Biochemist: The target is a bacterial prophage protein: MSDMQLIDAQCRVEQAQALLSIWLEGTKASERDMQLICALISLLQDVPETIKTADEELADYVLRAHREKRQ

Our starting design is an 86-residue minibinder: SEDEEGLEQLEEKKEQVPPNTLAGIVILLAMGVPNIIINPNLEESEEYLKEIEKNAENIEDPKAKSKAKLLASEFGQVVELIRASQ

A model of the two together, with the target as the first chain:
Amino acid sequence: MSDMQLIDAQCRVEQAQALLSIWLEGTKASERDMQLICALISLLQDVPETIKTADEELADYVLRAHREKRQ
Amino acid sequence: SEDEEGLEQLEEKKEQVPPNTLAGIVILLAMGVPNIIINPNLEESEEYLKEIEKNAENIEDPKAKSKAKLLASEFGQVVELIRASQ
């Protein structure tokens, strides 16, 4: 099975960020659409860094779970 | 098709990862947010938010919990904007 930790999540987030950039540049957005786009951009801007933290957390969890099964 | 493969991989990862972790939170966001961008759906968005909020509240590590609750709050703002457009 793949060794991929959260690479799929990272890829989907990057795709979402690219879509938001295109949406922001290419639309005659209503005020409400602009609010939604900006909220989504704000939500996603911290997520790549958070994924790095989550990868470290997941590695620790896997090690801890492995030790418990050995008992 | 590529989107469907990515979503299936994330669904499998979700089953393998403890939900009350920062990893669990970011998996849920990676599953739900792209769908909102493509086709906003209030019911689906609320289901993701409910699960994110529940799982974030149950995180034990204080730093991770604080970050997860911030992400949940930001996603909640997105959901409220979707609701207002209905």

How does it sit?

Structural biologist: Every structure and binding effect here comes from computation, not experiment. The binder's first helix lays Leu22, Val26, Val33 and Ile37 along a largely hydrophobic face of the target's helices. Its third helix adds Phe75, Val78 and Leu81, against target Leu43, Leu40 and Leu36, while its N-terminal loop reaches target Asp8 and Arg12. This design is the current lead until a mutant beats it.

Biochemist: Would Leu10Phe, Leu22Ile and Lys67Arg tighten or loosen the grip?

Structural biologist: Loosen it, by prediction. Ile22 keeps target Thr50 but gives up Thr53, Ala54 and Glu57. Arg67 hydrogen-bonds to target Thr50 but lacks lysine's salt bridge to Asp46, and Phe10 finds no lasting contact.

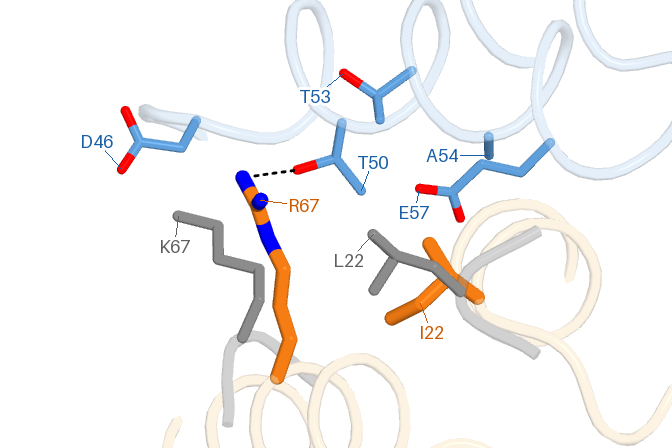
Leu22Ile and Lys67Arg, with old side chains gray, new ones orange, and target residues including Asp46, Thr50 and Glu57 blue. In every panel, a dashed line is a polar contact in that particular model; the text follows the consensus of the predictions, so the two can differ.

Biochemist: Are Gln9Met, Ala23Gly and Val33His bad news for binding?

Structural biologist: Yes, predicted binding suffers badly, and no reliable complex emerges. Val33 normally meets target Leu44, a greasy partner for polar histidine, and glycine may destabilize the binder's helix, but both explanations are guesses.

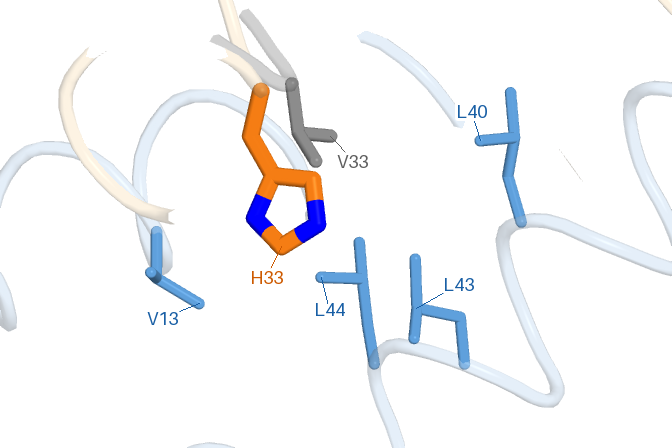
Val33His with target Val13, Leu40, Leu43 and Leu44.

Biochemist: Choose a label for Leu29Pro, Glu74Asp and Leu81Ala: beneficial, detrimental or neutral.

Structural biologist: Strongly detrimental, as modelled. Pro29 nearly loses target Leu43 and probably strains the first helix, since proline cannot donate a backbone hydrogen bond. Asp74 still meets target Leu43, while the shorter Ala81 keeps Leu36 but loses Gln35.

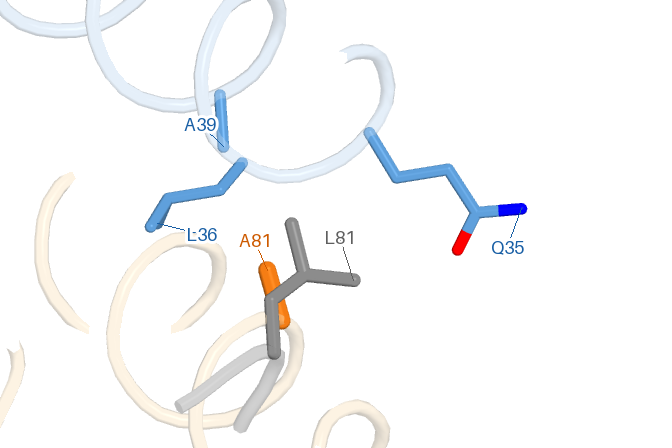
Leu81Ala with target Gln35, Leu36 and Ala39.

Biochemist: Do Leu7Glu, Gln9His and Leu22His cost us anything?

Structural biologist: Yes, much predicted binding is lost, and the binder shifts. Positions 7 and 9 release target Arg12 and Asp8. His22 only grazes target Thr50, where leucine also covers Thr53 and Ala54, so a polar ring may fit poorly there.

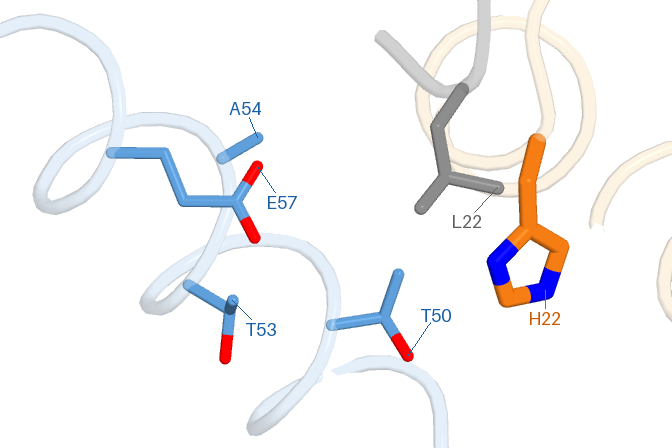
Leu22His with target Thr50, Thr53, Ala54 and Glu57.

Biochemist: Do Glu2Pro, Ala64Leu and Ser85Ala weaken or strengthen the association?

Structural biologist: They strengthen it in the model, so this becomes the current lead. Leu64 rests against target Glu57, which alanine hardly reaches, and Ala85 settles against target Arg32. Both plausibly use the carbon stems of those charged side chains. Pro2 makes no lasting contact, and binder Lys67 loses its salt bridge. No single mutation can take the credit.

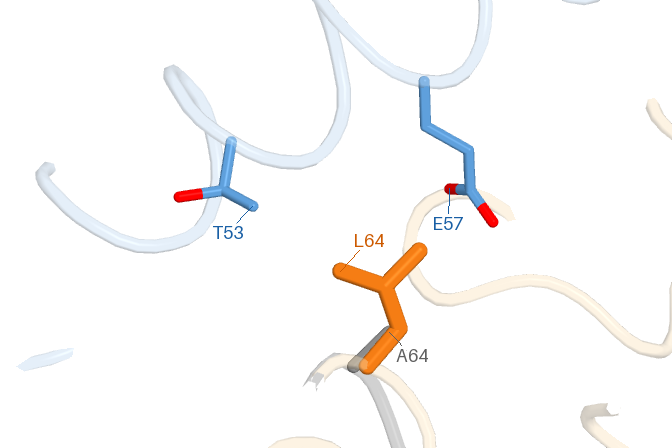
Ala64Leu with target Thr53 and Glu57.

Biochemist: Would Val17Met, Lys67Thr and Glu74Asn tighten or loosen the grip?

Structural biologist: Loosen it greatly, by prediction. Met17 leaves target Leu58, and the short Thr67 scarcely reaches Thr50. Asn74 keeps target Leu43 and removes a negative charge near Asp46, but any relief seems outweighed.

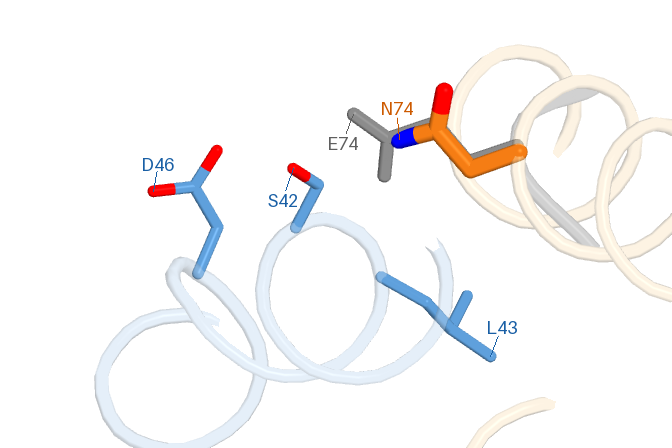
Glu74Asn with target Ser42, Leu43 and Asp46.

Biochemist: Are Gln9Glu, Ala30Val and Lys67Glu bad news?

Structural biologist: Yes, computed binding suffers. Glu9 puts a negative charge beside target Asp8, probably repelling it. Val30 keeps target Ala9 but loses the backbone hydrogen bond to Arg12, and Glu67 largely withdraws from target Thr50.

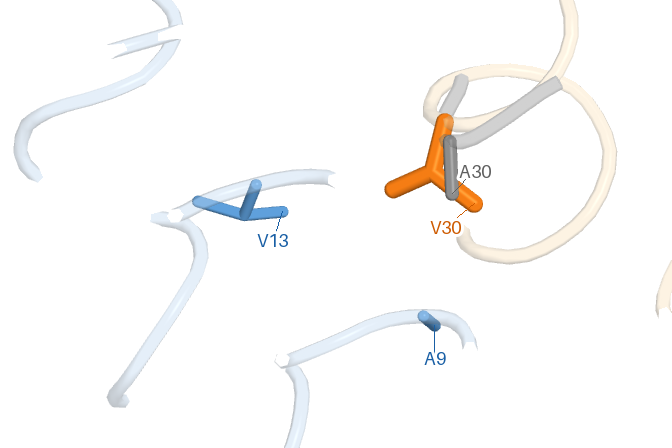
Ala30Val with target Ala9 and Val13.

Biochemist: Lys13Thr, Asn35Trp and Leu71Ile: beneficial, detrimental or neutral?

Structural biologist: About neutral in the prediction, so the current lead stays. Positions 13 and 35 lose hydrogen bonds to target Gln5 and Arg12, and position 71 remains peripheral. New hydrophobic contacts, including binder Leu29 against target Leu43, may compensate.

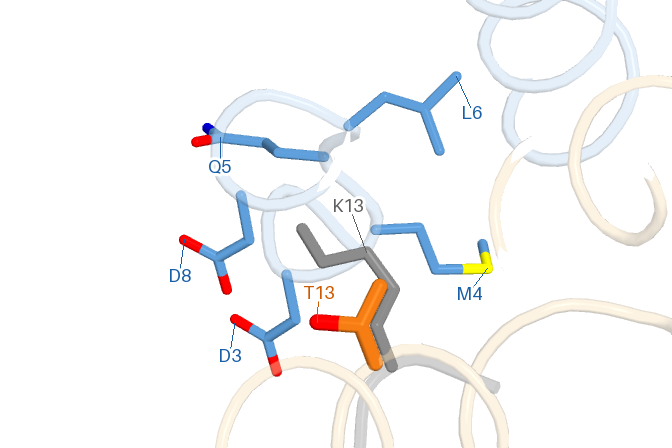
Lys13Thr with target Gln5, Asp8 and their neighbours.

Biochemist: Do Leu7Phe, Leu64Ile and Lys67Phe cost us binding?

Structural biologist: Yes, the predicted loss is large. Rings or a beta-branched side chain replace the residues meeting target Arg12, Glu57 and Thr50. With no trustworthy placement of the binder, contacts cannot tell us why.

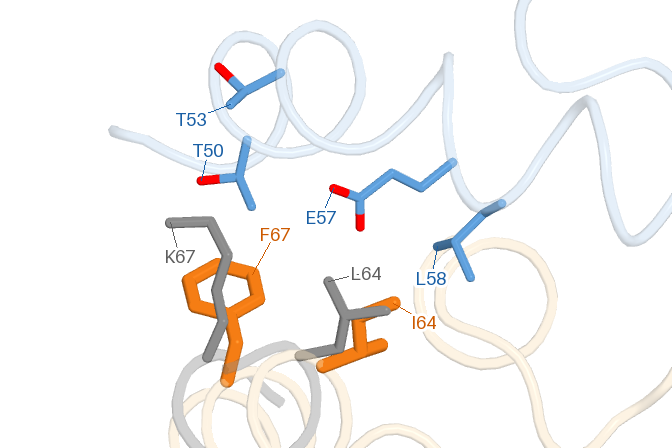
Leu64Ile and Lys67Phe with target Thr50, Thr53, Glu57 and Leu58.

Biochemist: Do Ser1Trp, Asn35Asp and Glu74Leu weaken or strengthen the association?

Structural biologist: They weaken it sharply, as computed. Asp35 loses asparagine's hydrogen bond to target Arg12 despite its complementary charge. Leu74 retains target Leu43, and Trp1 merely brushes Gln15. These modest changes don't explain so large a drop.

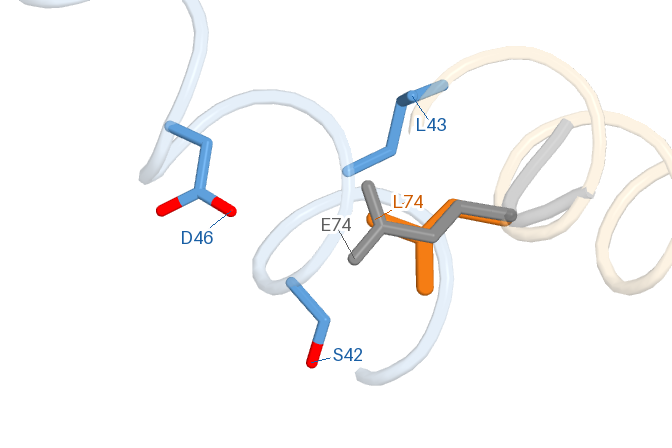
Glu74Leu with target Ser42, Leu43 and Asp46.

Biochemist: Would Leu7Arg, Ile27Thr and Val78Tyr tighten or loosen the grip?

Structural biologist: Loosen it severely, by prediction, leaving no dependable arrangement to inspect. Arg7 might repel target Arg12, Thr27 offers target Leu6 less hydrophobic surface, and Tyr78 may be too bulky for valine's place against target Ala39 and Leu40.

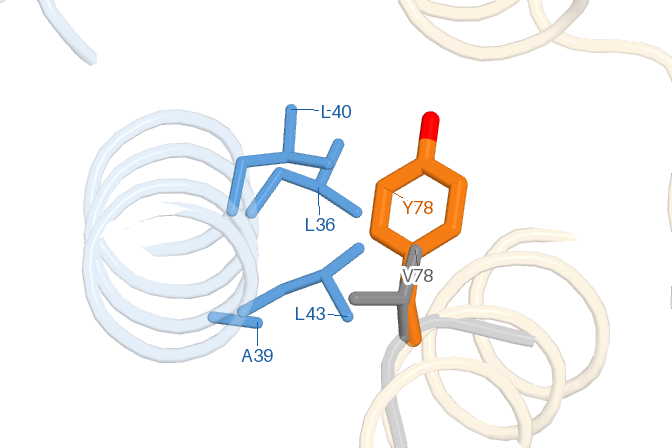
Val78Tyr with target Leu36, Ala39, Leu40 and Leu43.

Biochemist: Are Leu7Ile, Ile37Met and Leu64Phe bad news?

Structural biologist: No, predicted binding roughly holds, though they aren't carried forward. Flexible, hydrophobic Met37 keeps target Ala16, Leu19, Leu20 and Trp23 but loses Leu40. The broader Phe64 meets target Thr53 as well as Glu57, while Ile7 releases Arg12. Gains and losses may cancel.

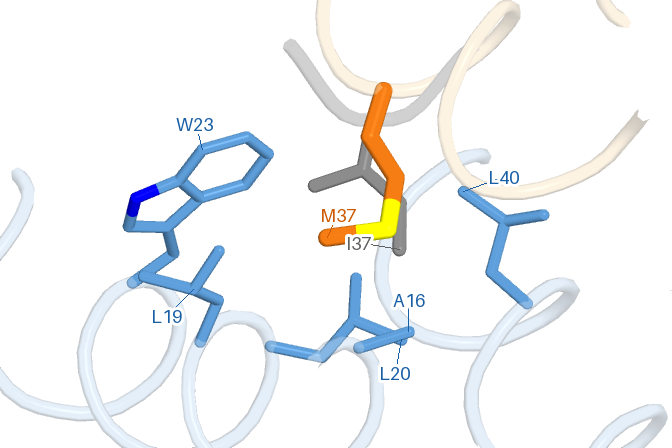
Ile37Met with target Ala16, Leu19, Leu20, Trp23 and Leu40.

Biochemist: Gly6Gln, Gln16Lys and Met31Phe: beneficial, detrimental or neutral?

Structural biologist: Very detrimental in the model. Phe31 leans on target Arg12 in place of a backbone hydrogen bond, and binder Asp3 and Leu7 lose that arginine, perhaps displaced by the ring. Gln6 has no stable partner, and Lys16 only skims target Gln5.

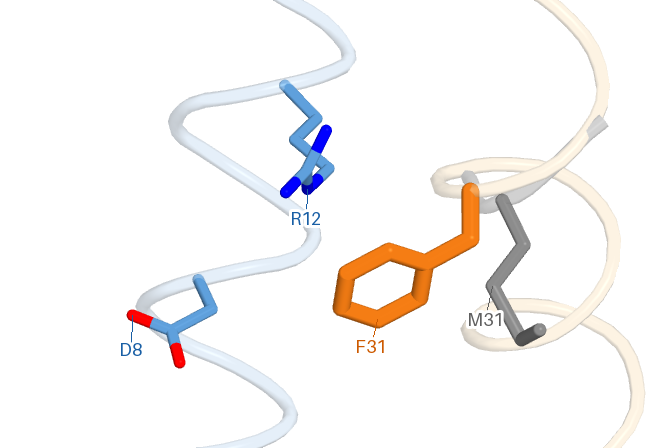
Met31Phe with target Asp8 and Arg12.

Biochemist: Do Leu7Glu, Gln9His and Leu64Tyr cost us anything?

Structural biologist: No, this mutant gains predicted binding and becomes the current lead. Tyr64 lies against target Thr53 and Glu57 and hydrogen-bonds to Asp60, a site that seems suited to a ring bearing a hydroxyl. Binder Leu22 regains target Ala54, while Glu7 and His9 make no lasting contacts. Those same loop mutations accompany Leu22His in its large loss, which suggests that positions 22 and 64 make the difference, though neither is tested alone.

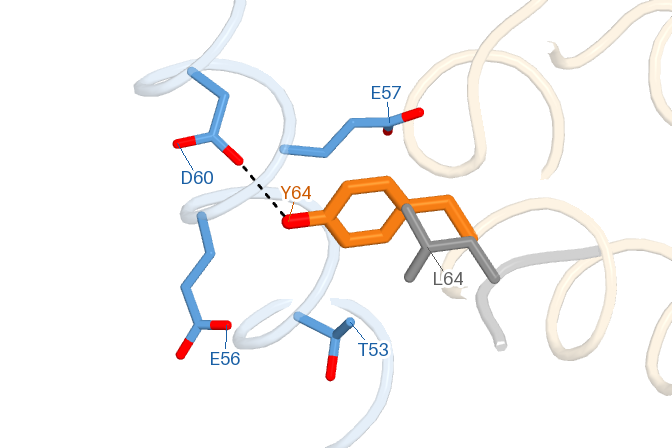
Leu64Tyr with target Thr53, Glu56, Glu57 and Asp60.

Biochemist: Do Asn55Thr, Leu81Ala and Ile82Leu weaken or strengthen the association?

Structural biologist: They weaken it, as modelled. Ala81 again loses target Gln35, and Leu82's closer contact with target Leu36 apparently doesn't compensate. Position 55 stays off the interface, and elsewhere binder Val17 loses target Leu58.

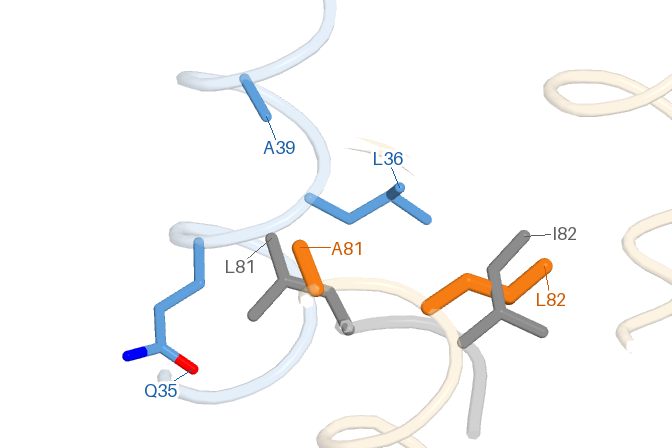
Leu81Ala and Ile82Leu with target Gln35, Leu36 and Ala39.

Biochemist: Would His9Glu, Ile27Leu and Ala30Val tighten or loosen the grip?

Structural biologist: Loosen it greatly, by prediction. Leu27 trades target Met4 for Leu6, Val30 adds target Arg12, and Glu9 stays unengaged. Binder Glu15 loses its backbone hydrogen bond to target Gln5. Valine may crowd alanine's place, but the contacts don't account for the size of the loss.

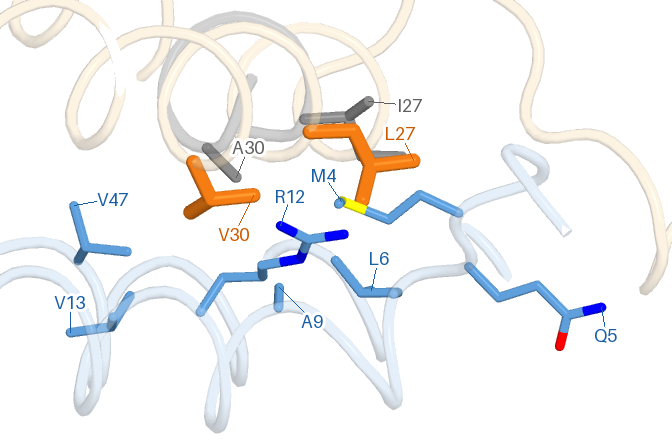
Ile27Leu and Ala30Val with target residues including Met4, Leu6, Ala9 and Arg12.

Biochemist: Which design comes out best?

Structural biologist: The current lead, carrying Glu2Pro, Leu7Glu, Gln9His, Ala64Tyr and Ser85Ala, has a confidently modelled interface and is predicted to bind better than the start: SPDEEGEEHLEEKKEQVPPNTLAGIVILLAMGVPNIIINPNLEESEEYLKEIEKNAENIEDPKYKSKAKLLASEFGQVVELIRAAQ

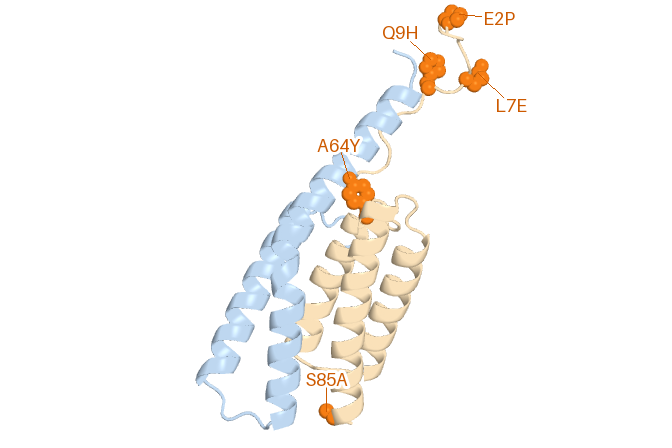
The whole final complex, with the target pale blue, the binder pale orange and side chains that differ from the start as orange spheres.

Biochemist: So what does this target want from a binder?

Structural biologist: The predictions favor a hydrophobic face built from two helices. On the first, that means Leu22 against target Thr50, Thr53 and Ala54, aliphatic residues at 26, 27 and 29, a small Ala30 against target Ala9, and Val33 against target Leu40 and Leu44. Ile37 covers target Ala16, Leu20 and Trp23, where methionine also seems tolerated.

On the third helix, they favor Phe75 at target Leu43, a compact Val78, a leucine at 81 reaching target Gln35 and Leu36, and Ala85 beside target Arg32. At its other end, they favor the long Lys67 over target Thr50 and Tyr64 reaching target Asp60. In the binder's loop, Val17 against target Leu58 looks worth keeping, whereas the contacts from positions 7 and 9 appear dispensable.

They disfavor histidine at binder positions 22 or 33, proline or glycine replacing the first helix's contact residues, extra bulk at 30, 31 or 78, shortening Leu81, and replacing Lys67 or Glu74. Because the mutations come in groups, each preference remains an inference.